# An antibody Fv against an ankyrin repeat domain-containing protein

The surface this binder covers is a group of helices and connecting loops on an ankyrin repeat domain-containing protein. It is rich in glutamate and aspartate, with leucines, a methionine and a few basic residues among them. All structures here are computed, and every effect on binding is a prediction drawn from them, not a measurement.

Target sequence: MTDSDLTGLRERAANGDSDAIDELVELAGERGDLAELRRLSDGGSATATDQLIELAGELGDMAELRRLSDDGNATATDQLIELATEKGDLGELRRLADGGNVTAAEQLAELAE

Starting binder: VH: QVQLQESGPGLVKPSETLSLTCTVSGFSVSKNVLHWVRQAPGKGLEWLGVIDRNGNTFYNTPFTSRLTISVDTSKNQFSLKLSSVTAADTAVYYCARADGLALDHWGQGTLVTVSS VL: EIVLTQSPDFQSVTPKEKVTITCRASQSVESYLHWYQQKPDQSPKLLIKHATTLESGIPSRFSGSGSGTDFTLTINSLEAEDAATYYCQQTVLFAFTFGQGTKLEIK

Predicted complex (target, then binder):
Amino acid sequence: MTDSDLTGLRERAANGDSDAIDELVELAGERGDLAELRRLSDGGSATATDQLIELAGELGDMAELRRLSDDGNATATDQLIELATEKGDLGELRRLADGGNVTAAEQLAELAE
Amino acid sequence: QVQLQESGPGLVKPSETLSLTCTVSGFSVSKNVLHWVRQAPGKGLEWLGVIDRNGNTFYNTPFTSRLTISVDTSKNQFSLKLSSVTAADTAVYYCARADGLALDHWGQGTLVTVSS
Amino acid sequence: EIVLTQSPDFQSVTPKEKVTITCRASQSVESYLHWYQQKPDQSPKLLIKHATTLESGIPSRFSGSGSGTDFTLTINSLEAEDAATYYCQQTVLFAFTFGQGTKLEIK
């Protein structure tokens, strides 16, 4: 992709062109660009949010998943629980369980004594 | 205890394929993010690639045509193959597990020498 | 590709002194910057994750600071066992590049 192609794409995205935004999301996902995905997600792109959660979950970025979980994203919360369970992170599971998450409480009980 | 250990031939001939295995314990390869990193003698660390929790691989640009990272869930191992090696591929090879994005557990490293 | 440039490449240091190592990124890595210690003939060991978070089991004389493009690893009151090579690594985007390393030797 040339600089003029990317510049044009960014100009269209800045003007609200959803196809341009989706192309930026795809490029960011291919490059592993968590910061760009977050920027596009904060700008309101649901596609960017989905890609950010998927990439964060795939790479094990618990901090990003926690941020999204704290904002109320249920998919990010599910991914955070899965990662915490795999790692045996009792502190993360306890935090989520104390907040009322039934799945986290069940996983905490299974991993704890 | 999380442990990783590299194994494979210490000597590989030019133009052949370097093949290494990382045997892990204390966690499942299929549920974790695993990296390969190498270090040429007297040089710095060079990131080679990663395999994510879904089996997707991402390789450092110079290696995209020669590098394959894969997992064997039945043996709880993951592996590296680097084809068409030259003397420039002589290095200590490390496998590592990511905790979040940082590499919190490393294998001991194995030296692979590419020589006739 | 993001290039990480460490300074200095080499430093001869005296025990009990404060040592500062810097890492500069060619573009913002936010806080996705990690520090590793590698002693001779050993594997790297994680010291600091996400710019400032000390890894469990690492002595409190180590600290990290910075965000964006400029990062610092500080060793407050150097110990002889801290003689090693130190690397920064970014994980904001692929490839997850390392800095060239900073070697500390005891004077």
């Amino acid at each position: 992709m040339t600089d003029s192609d990317l510049t044009g794409l960014r100009e269209r995205a800045a003007n609200g062109d959803s196809d341009a935004i989706d192309e930026l999301v795809e490029l960011a996902g291919e490059r592993g660009d968590l910061a760009e995905l977050r920027r596009l997600s904060d700008g309101g792109s649901a596609t960017a949010t989905d890609q950010l959660i998927e990439l964060a979950g795939e790479l094990g970025d618990m901090a990003e998943l926690r941020r999204l979980s704290d904002d109320g994203n249920a998919t990010a919360t599910d991914q955070l629980i899965e990662l915490a369970t795999e790692k045996g992170d009792l502190g993360e599971l306890r935090r989520l369980a104390d907040g009322g998450n039934v799945t986290a409480a069940e996983q905490l009980a299974e991993l704890a004594e | 205890q999380v442990q990783l250990q590299e194994s494979g031939p210490g000597l590989v001939k030019p133009s052949e394929t370097l093949s290494l295995t990382c045997t892990v314990s204390g966690f499942s390869v299929s549920k974790n993010v695993l990296h390969w990193v190498r270090q040429a003698p007297g040089k710095g660390l060079e990131w080679l690639g990663v395999i994510d929790r879904n089996g997707n691989t991402f390789y450092n640009t110079p290696f995209t045509s020669r590098l394959t990272i894969s997992v064997d869930t039945s043996k709880n191992q993951f592996s590296l193959k680097l084809s068409s090696v030259t003397a420039a591929d002589t290095a200590v090879y490390y496998c590592a597990r990511a905790d979040g994005l940082a590499l919190d557990h490393w294998g001991q490293g194995t030296l692979v020498t590419v020589s006739s | 590709e993001i290039v990480l440039t460490q300074s200095p490449d080499f430093q001869s240091v005296t025990p009990k002194e404060k040592v500062t190592i810097t890492c500069r990124a060619s573009q913002s890595v936010e806080s996705y910057l990690h520090w590793y210690q590698q002693k001779p003939d050993q594997s790297p060991k994680l010291l600091i994750k996400h710019a400032t978070t000390l890894e469990s089991g690492i002595p409190s004389r180590f600290s990290g600071s910075g965000s964006g493009t400029d990062f610092t690893l500080t060793i407050n009151s150097l110990e002889a066992e801290d003689a090693a090579t130190y690397y920064c690594q970014q994980t904001v985007l692929f490839a997850f590049t390392f800095g060239q390393g900073t070697k500390l030797e005891i004077k």

Binder residues carry the prefix VH (heavy chain) or VL (light chain), and unprefixed residues belong to the target. Numbering is sequential along each chain. Each mutant is built on and compared with the working design, the best so far, which at first is the starting binder.

## CDR-H3 and the target loop at G60

Problem: Does VH G100D make the binder less effective at binding the target?

Solution: No, it is predicted to be more effective. The glycine makes a backbone-to-backbone hydrogen bond with target G60. The aspartate instead hydrogen-bonds to the backbone of M62 and A63 and rests against M62. A carboxylate is a good partner for backbone amides, which probably outweighs the nearby negative charge of target D61. The mutation joins the working design.

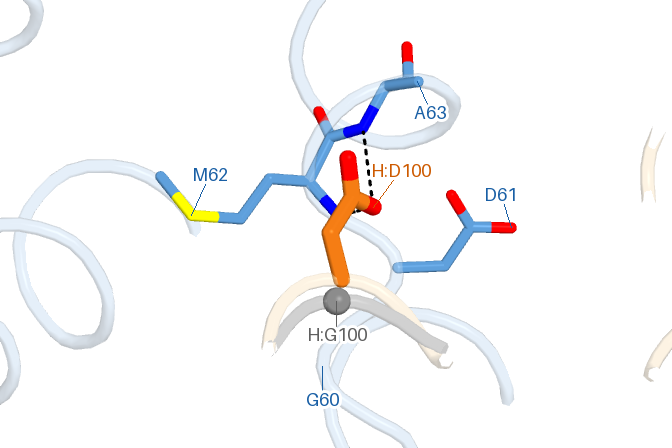
VH G100D, with the old residue in gray, the new side chain in orange and target G60, D61, M62 and A63 in blue. Each close-up shows one of several predicted models, with close polar atoms joined by dashes; a bond that most other predictions lack is treated as absent in the text.

## CDR-H2 and the surface around target E58

Problem: Briefly, what do VH N54A and VH N56K together do to binding?

Solution: They improve it, by prediction. VH N54 hydrogen-bonds to target E58, whereas the alanine simply lies against it. VH N56 only grazes E58 in the working design, while the lysine lies along it and forms salt bridges with both E54 and E58 of the target. A positive charge plausibly suits this acidic patch, but the two mutations cannot be credited separately. Both are carried forward.

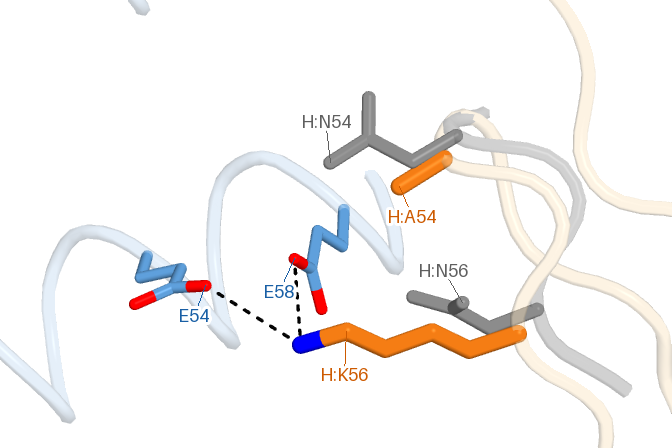
VH N54A and VH N56K with target E54 and E58.

Problem: What would you expect if VH R53W were applied to the binder?

Solution: Expect weaker binding. The arginine hydrogen-bonds to the backbone of target G57, forms a salt bridge with E82 and touches E58 and L83. Tryptophan keeps the main-chain bond to E58 and spreads over E58, E82, L83 and E86, but loses the G57 bond and the salt bridge. Although VH K31 picks up E82, broad aromatic contact seems a poor exchange for arginine's polar interactions. The working design keeps VH R53.

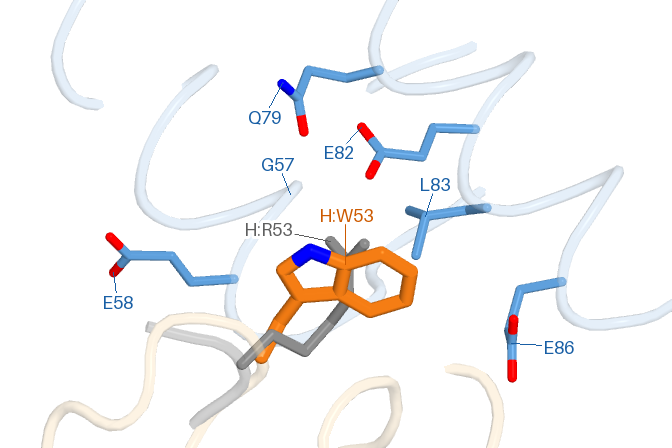
VH R53W with target G57, E58, E82, L83 and E86.

Problem: Does VH D52G improve binding to the target?

Solution: Yes, in the model it does. The aspartate presses against target E58, bringing two negative charges together. Glycine hardly contacts E58, and the backbones of VH A54, VH G55 and VH K56 now all hydrogen-bond to that glutamate. Removing the side chain probably both relieves repulsion and lets the loop cradle the carboxylate. The working design takes on this mutation.

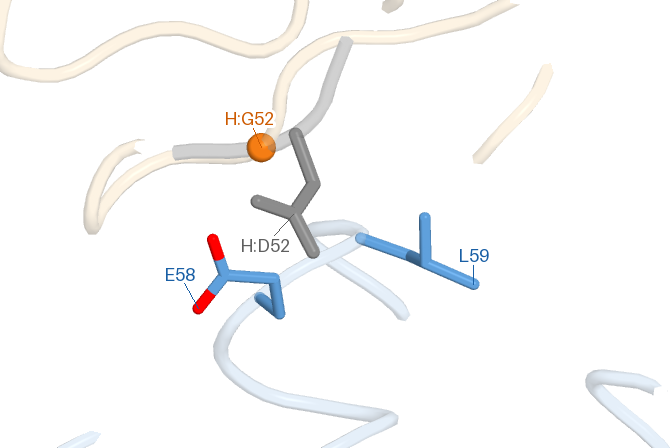
VH D52G with target E58 and L59.

Problem: Do VH R53N and VH K56N render the binder less effective?

Solution: No, it is predicted to be about equally effective. VH N53 loses the salt bridge to target E82, but keeps the G57, E58 and L83 contacts and adds another backbone hydrogen bond to E58. VH N56 retains the lysine's contacts with E58 and adds a side-chain hydrogen bond. These gains may offset the lost bridge. With no clear advantage, neither mutation is kept.

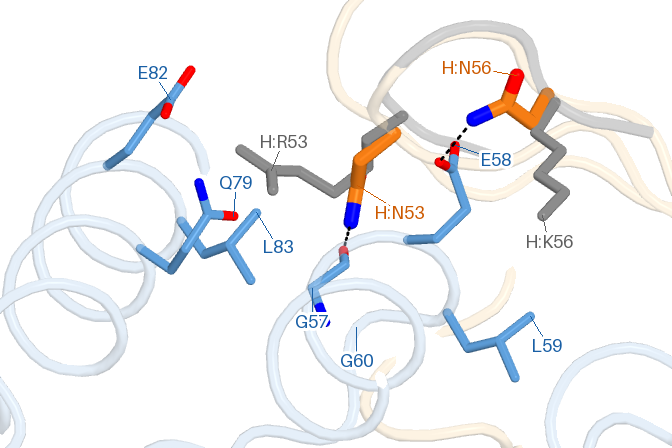
VH R53N and VH K56N with target G57, E58, E82 and L83.

Problem: In brief, how do VH G52N and VH R53S affect binding?

Solution: They greatly impair predicted binding. VH N52 gains a hydrogen bond to the backbone of target E58, but the three backbone bonds from VH positions 54 to 56 disappear. The serine gives up arginine's contacts with G57, E58, E82 and L83 and merely brushes E86. The loop appears to lose much of its hold, even though VH K56 forms a salt bridge with E58. Either mutation or both could be responsible, and both are dropped.

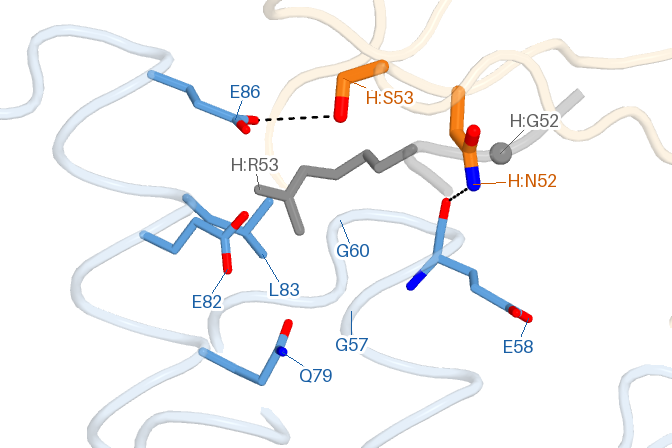
VH G52N and VH R53S with target G57, E58, E82, L83 and E86.

Problem: What should you expect from VH R53T?

Solution: Expect binding to weaken. Threonine preserves the hydrogen bonds to the backbone of target G57 and E58 and adds a bond from its own backbone to E58, but reaches neither E82 nor L83. VL Y32 also loses contact with target L34. The asparagine in the earlier neutral pair still touches L83, so giving up E82 and L83 together may be the cost here. The arginine stays.

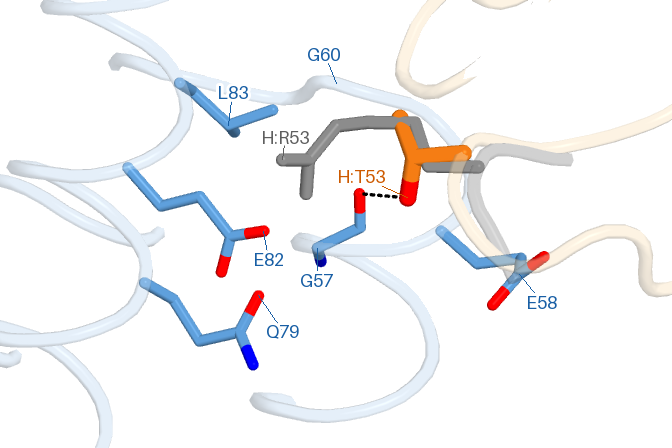
VH R53T with target G57, E58, E82 and L83.

## The heavy-chain loops around target L59

Problem: Does VH F58L improve binding?

Solution: No, it makes predicted binding worse. The phenylalanine lies against target L55 and L59, while the leucine touches G32 instead. VH V50 gains contact with L59, but VH L101 loses it, VL Y32 leaves L34, and VL F94 loses its backbone bond to R31. The aromatic ring likely covers the two leucines better and may help seat both chains. The working design is unchanged.

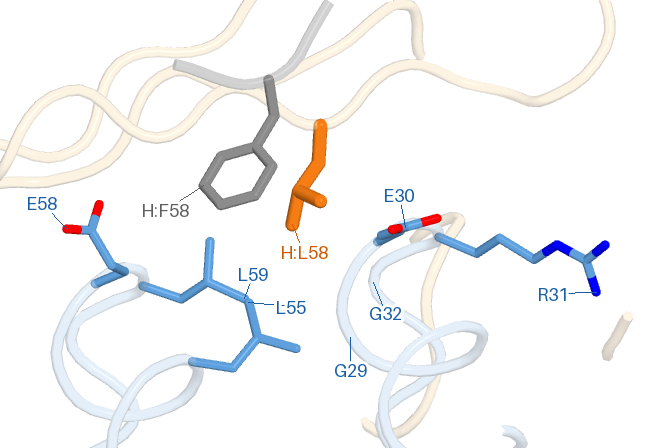
VH F58L with target R31, G32, L55 and L59.

Problem: Does VH V33A leave the binder less effective?

Solution: No, the model has it about equally effective. Alanine touches target L59 just as valine does. Elsewhere, VH S28 and VH N32 gain hydrogen bonds to E86 and K87 respectively, and VH V50 meets L59, while the bonds from VH G55 to E58 and VL Y32 to D61 are lost. A smaller nonpolar side chain seems adequate here, but the working design retains valine.

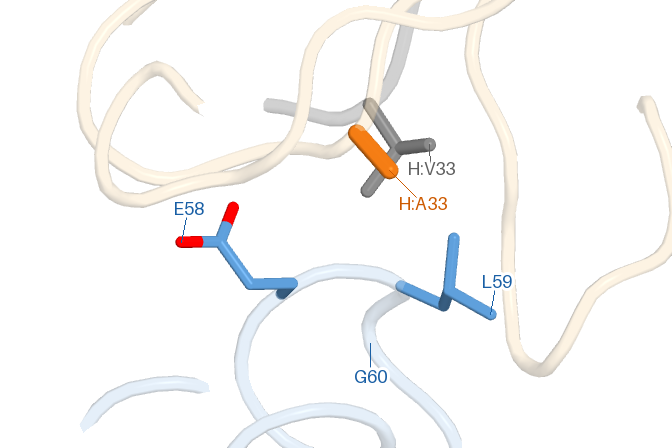
VH V33A with target E58, L59 and G60.

Problem: Briefly, what does VH G52A mean for binding?

Solution: It is predicted to impair it. Where glycine leaves room, the methyl group sits against target E58, and VH G55 and VH K56 lose their backbone bonds to that residue. Since alanine is uncharged, this suggests that bulk alone disturbs the loop's fit around the glutamate. Glycine remains.

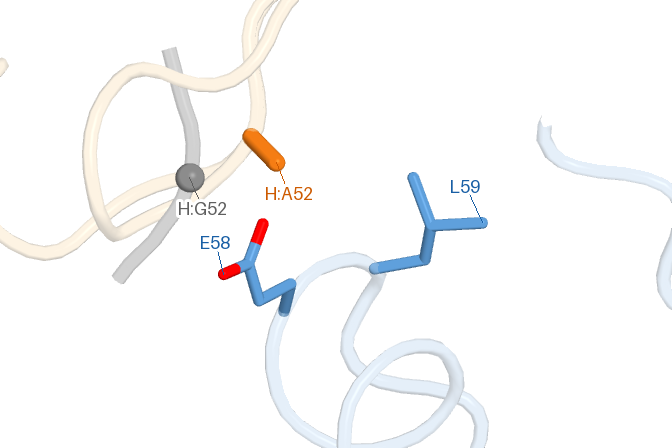
VH G52A with target E58 and L59.

Problem: What would you expect of a mutant carrying VH R53N and VH D100K?

Solution: Weaker binding is expected. VH N53 hydrogen-bonds to target G57 and E58 but lacks arginine's contacts with E82 and L83. VH K100 still touches M62 but loses the aspartate's bond to its backbone, and it gains a salt bridge to D89 while approaching the positive R66. The bridge between VH D99 and target K87 also breaks. The lysine may fit poorly, though this pair does not isolate it. Neither mutation is carried forward.

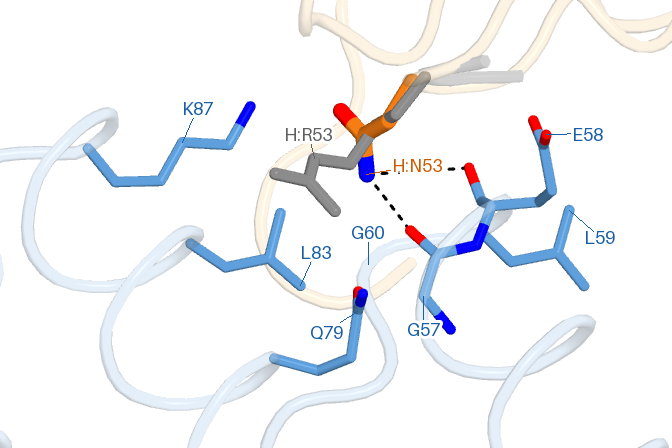
VH R53N with target G57, E58, L83 and K87.

Problem: Does VH V33Q improve binding to the target?

Solution: No, predicted binding is far worse. Glutamine keeps valine's contact with target L59 and adds a hydrogen bond to its backbone, while the bonds from VH G55 to E58 and VL Y32 to R38 are lost. A longer, polar side chain may be hard to bury beside this leucine, but the contacts do not fully explain so large a drop. Valine is retained.

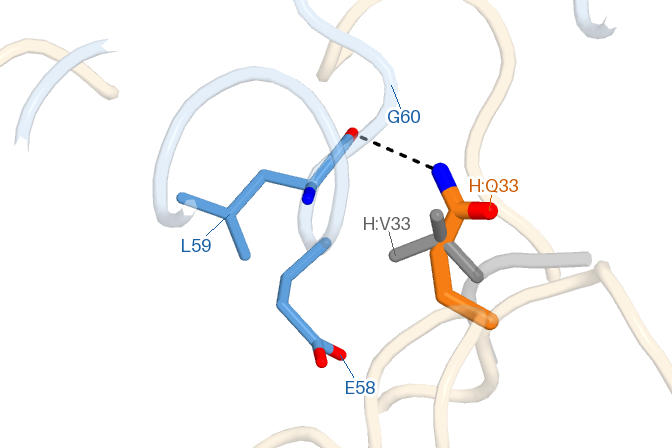
VH V33Q with target E58, L59 and G60.

## The target helix from E82 to K87

Problem: Do VH K31L and VH D99K make the binder less effective?

Solution: Yes, it is less effective in the model. Leucine rests on target E86 much as the lysine does. At VH position 99, a salt bridge with target K87 gives way to simple contact between two lysines. The lost charge pairing is the likelier cause, although neither mutation is tried alone. Both are set aside.

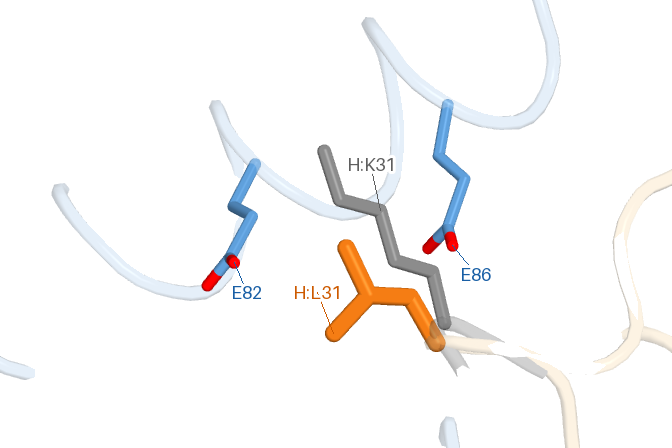
VH K31L with target E82 and E86.

Problem: In short, how does VH K31R affect binding?

Solution: It has little predicted effect. The lysine only leans on target E86, whereas arginine forms salt bridges with both E82 and E86. However, VH R53 loses its own bridge to E82, so the gain may largely be a change of partners. The working design keeps the lysine.

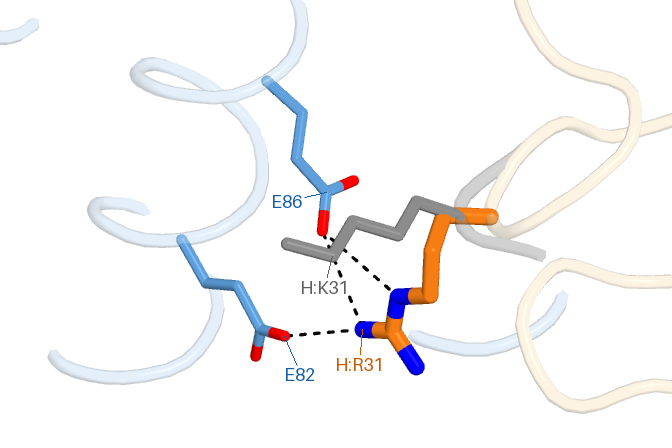
VH K31R with target E82 and E86.

## CDR-H1 and CDR-H2 at target E58 and L59

Problem: What would you expect if VH V33N and VH G52D were applied together?

Solution: Expect much weaker binding. VH N33 keeps valine's contact with target L59 and adds hydrogen bonds to the backbone of E58 and L59. VH D52 fills the space left by glycine with a negative charge beside E58, and VH R53, VH A54 and VH G55 lose backbone bonds to that residue. A new salt bridge from VH K56 to E58 evidently does not compensate. Earlier mutants suggest that both positions could contribute, and neither mutation is kept.

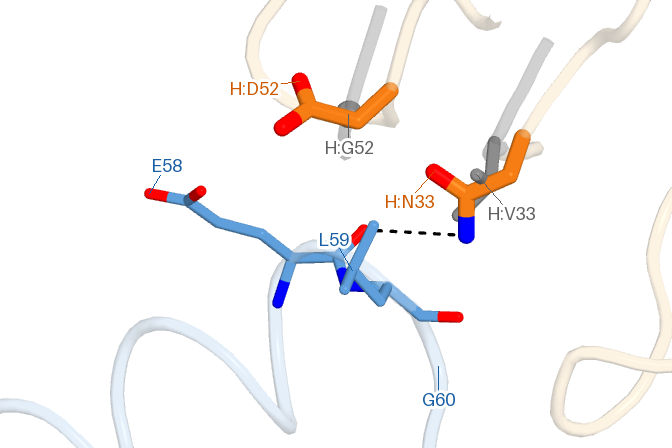
VH V33N and VH G52D with target E58, L59 and G60.

## The whole interface

The best design carries VH D52G, VH N54A, VH N56K and VH G100D. It is predicted to bind far better than the starting binder, and its interface is modelled with confidence.

Final binder: VH: QVQLQESGPGLVKPSETLSLTCTVSGFSVSKNVLHWVRQAPGKGLEWLGVIGRAGKTFYNTPFTSRLTISVDTSKNQFSLKLSSVTAADTAVYYCARADDLALDHWGQGTLVTVSS VL: EIVLTQSPDFQSVTPKEKVTITCRASQSVESYLHWYQQKPDQSPKLLIKHATTLESGIPSRFSGSGSGTDFTLTINSLEAEDAATYYCQQTVLFAFTFGQGTKLEIK

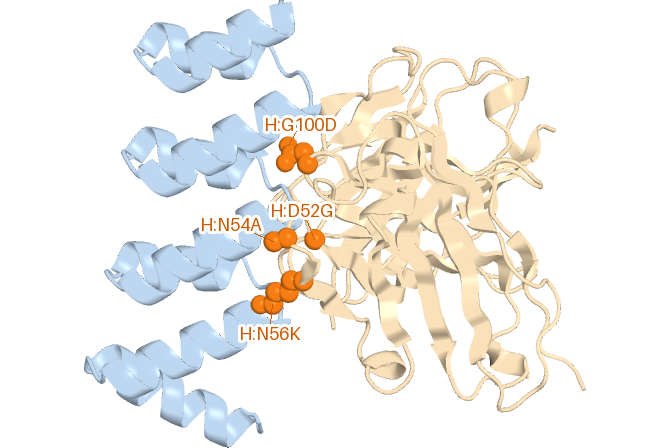
The final complex, with the target in pale blue, the binder in pale orange and side chains that differ from the start as orange spheres.

The predictions favor a binder centered on target E58 and L59. Around E58, they prefer glycine at VH 52, which appears to let the CDR-H2 backbone bond to the glutamate. Alanine at VH 54 and lysine at VH 56 are favored as a pair. Arginine at VH 53 reaches G57, E82 and L83, although asparagine is tolerated alongside VH K56N. Around L59, nonpolar side chains do best: phenylalanine at VH 58, and valine or alanine at VH 33.

Despite the target's acidity, the models favor aspartate at VH 100, against the backbone of M62, and retain VH D99 opposite K87. Lysine and arginine serve about equally at VH 31. VL E30, VL Y32, VL L93 and VL F94 contact the target between R31 and R38, but their preferences are untested.

The predictions argue against adding bulk or negative charge at VH 52, and against glutamine at VH 33, tryptophan or threonine at VH 53, and leucine at VH 58. They favor an extra hydrogen bond or salt bridge only where the fit around target E58 and L59 is preserved.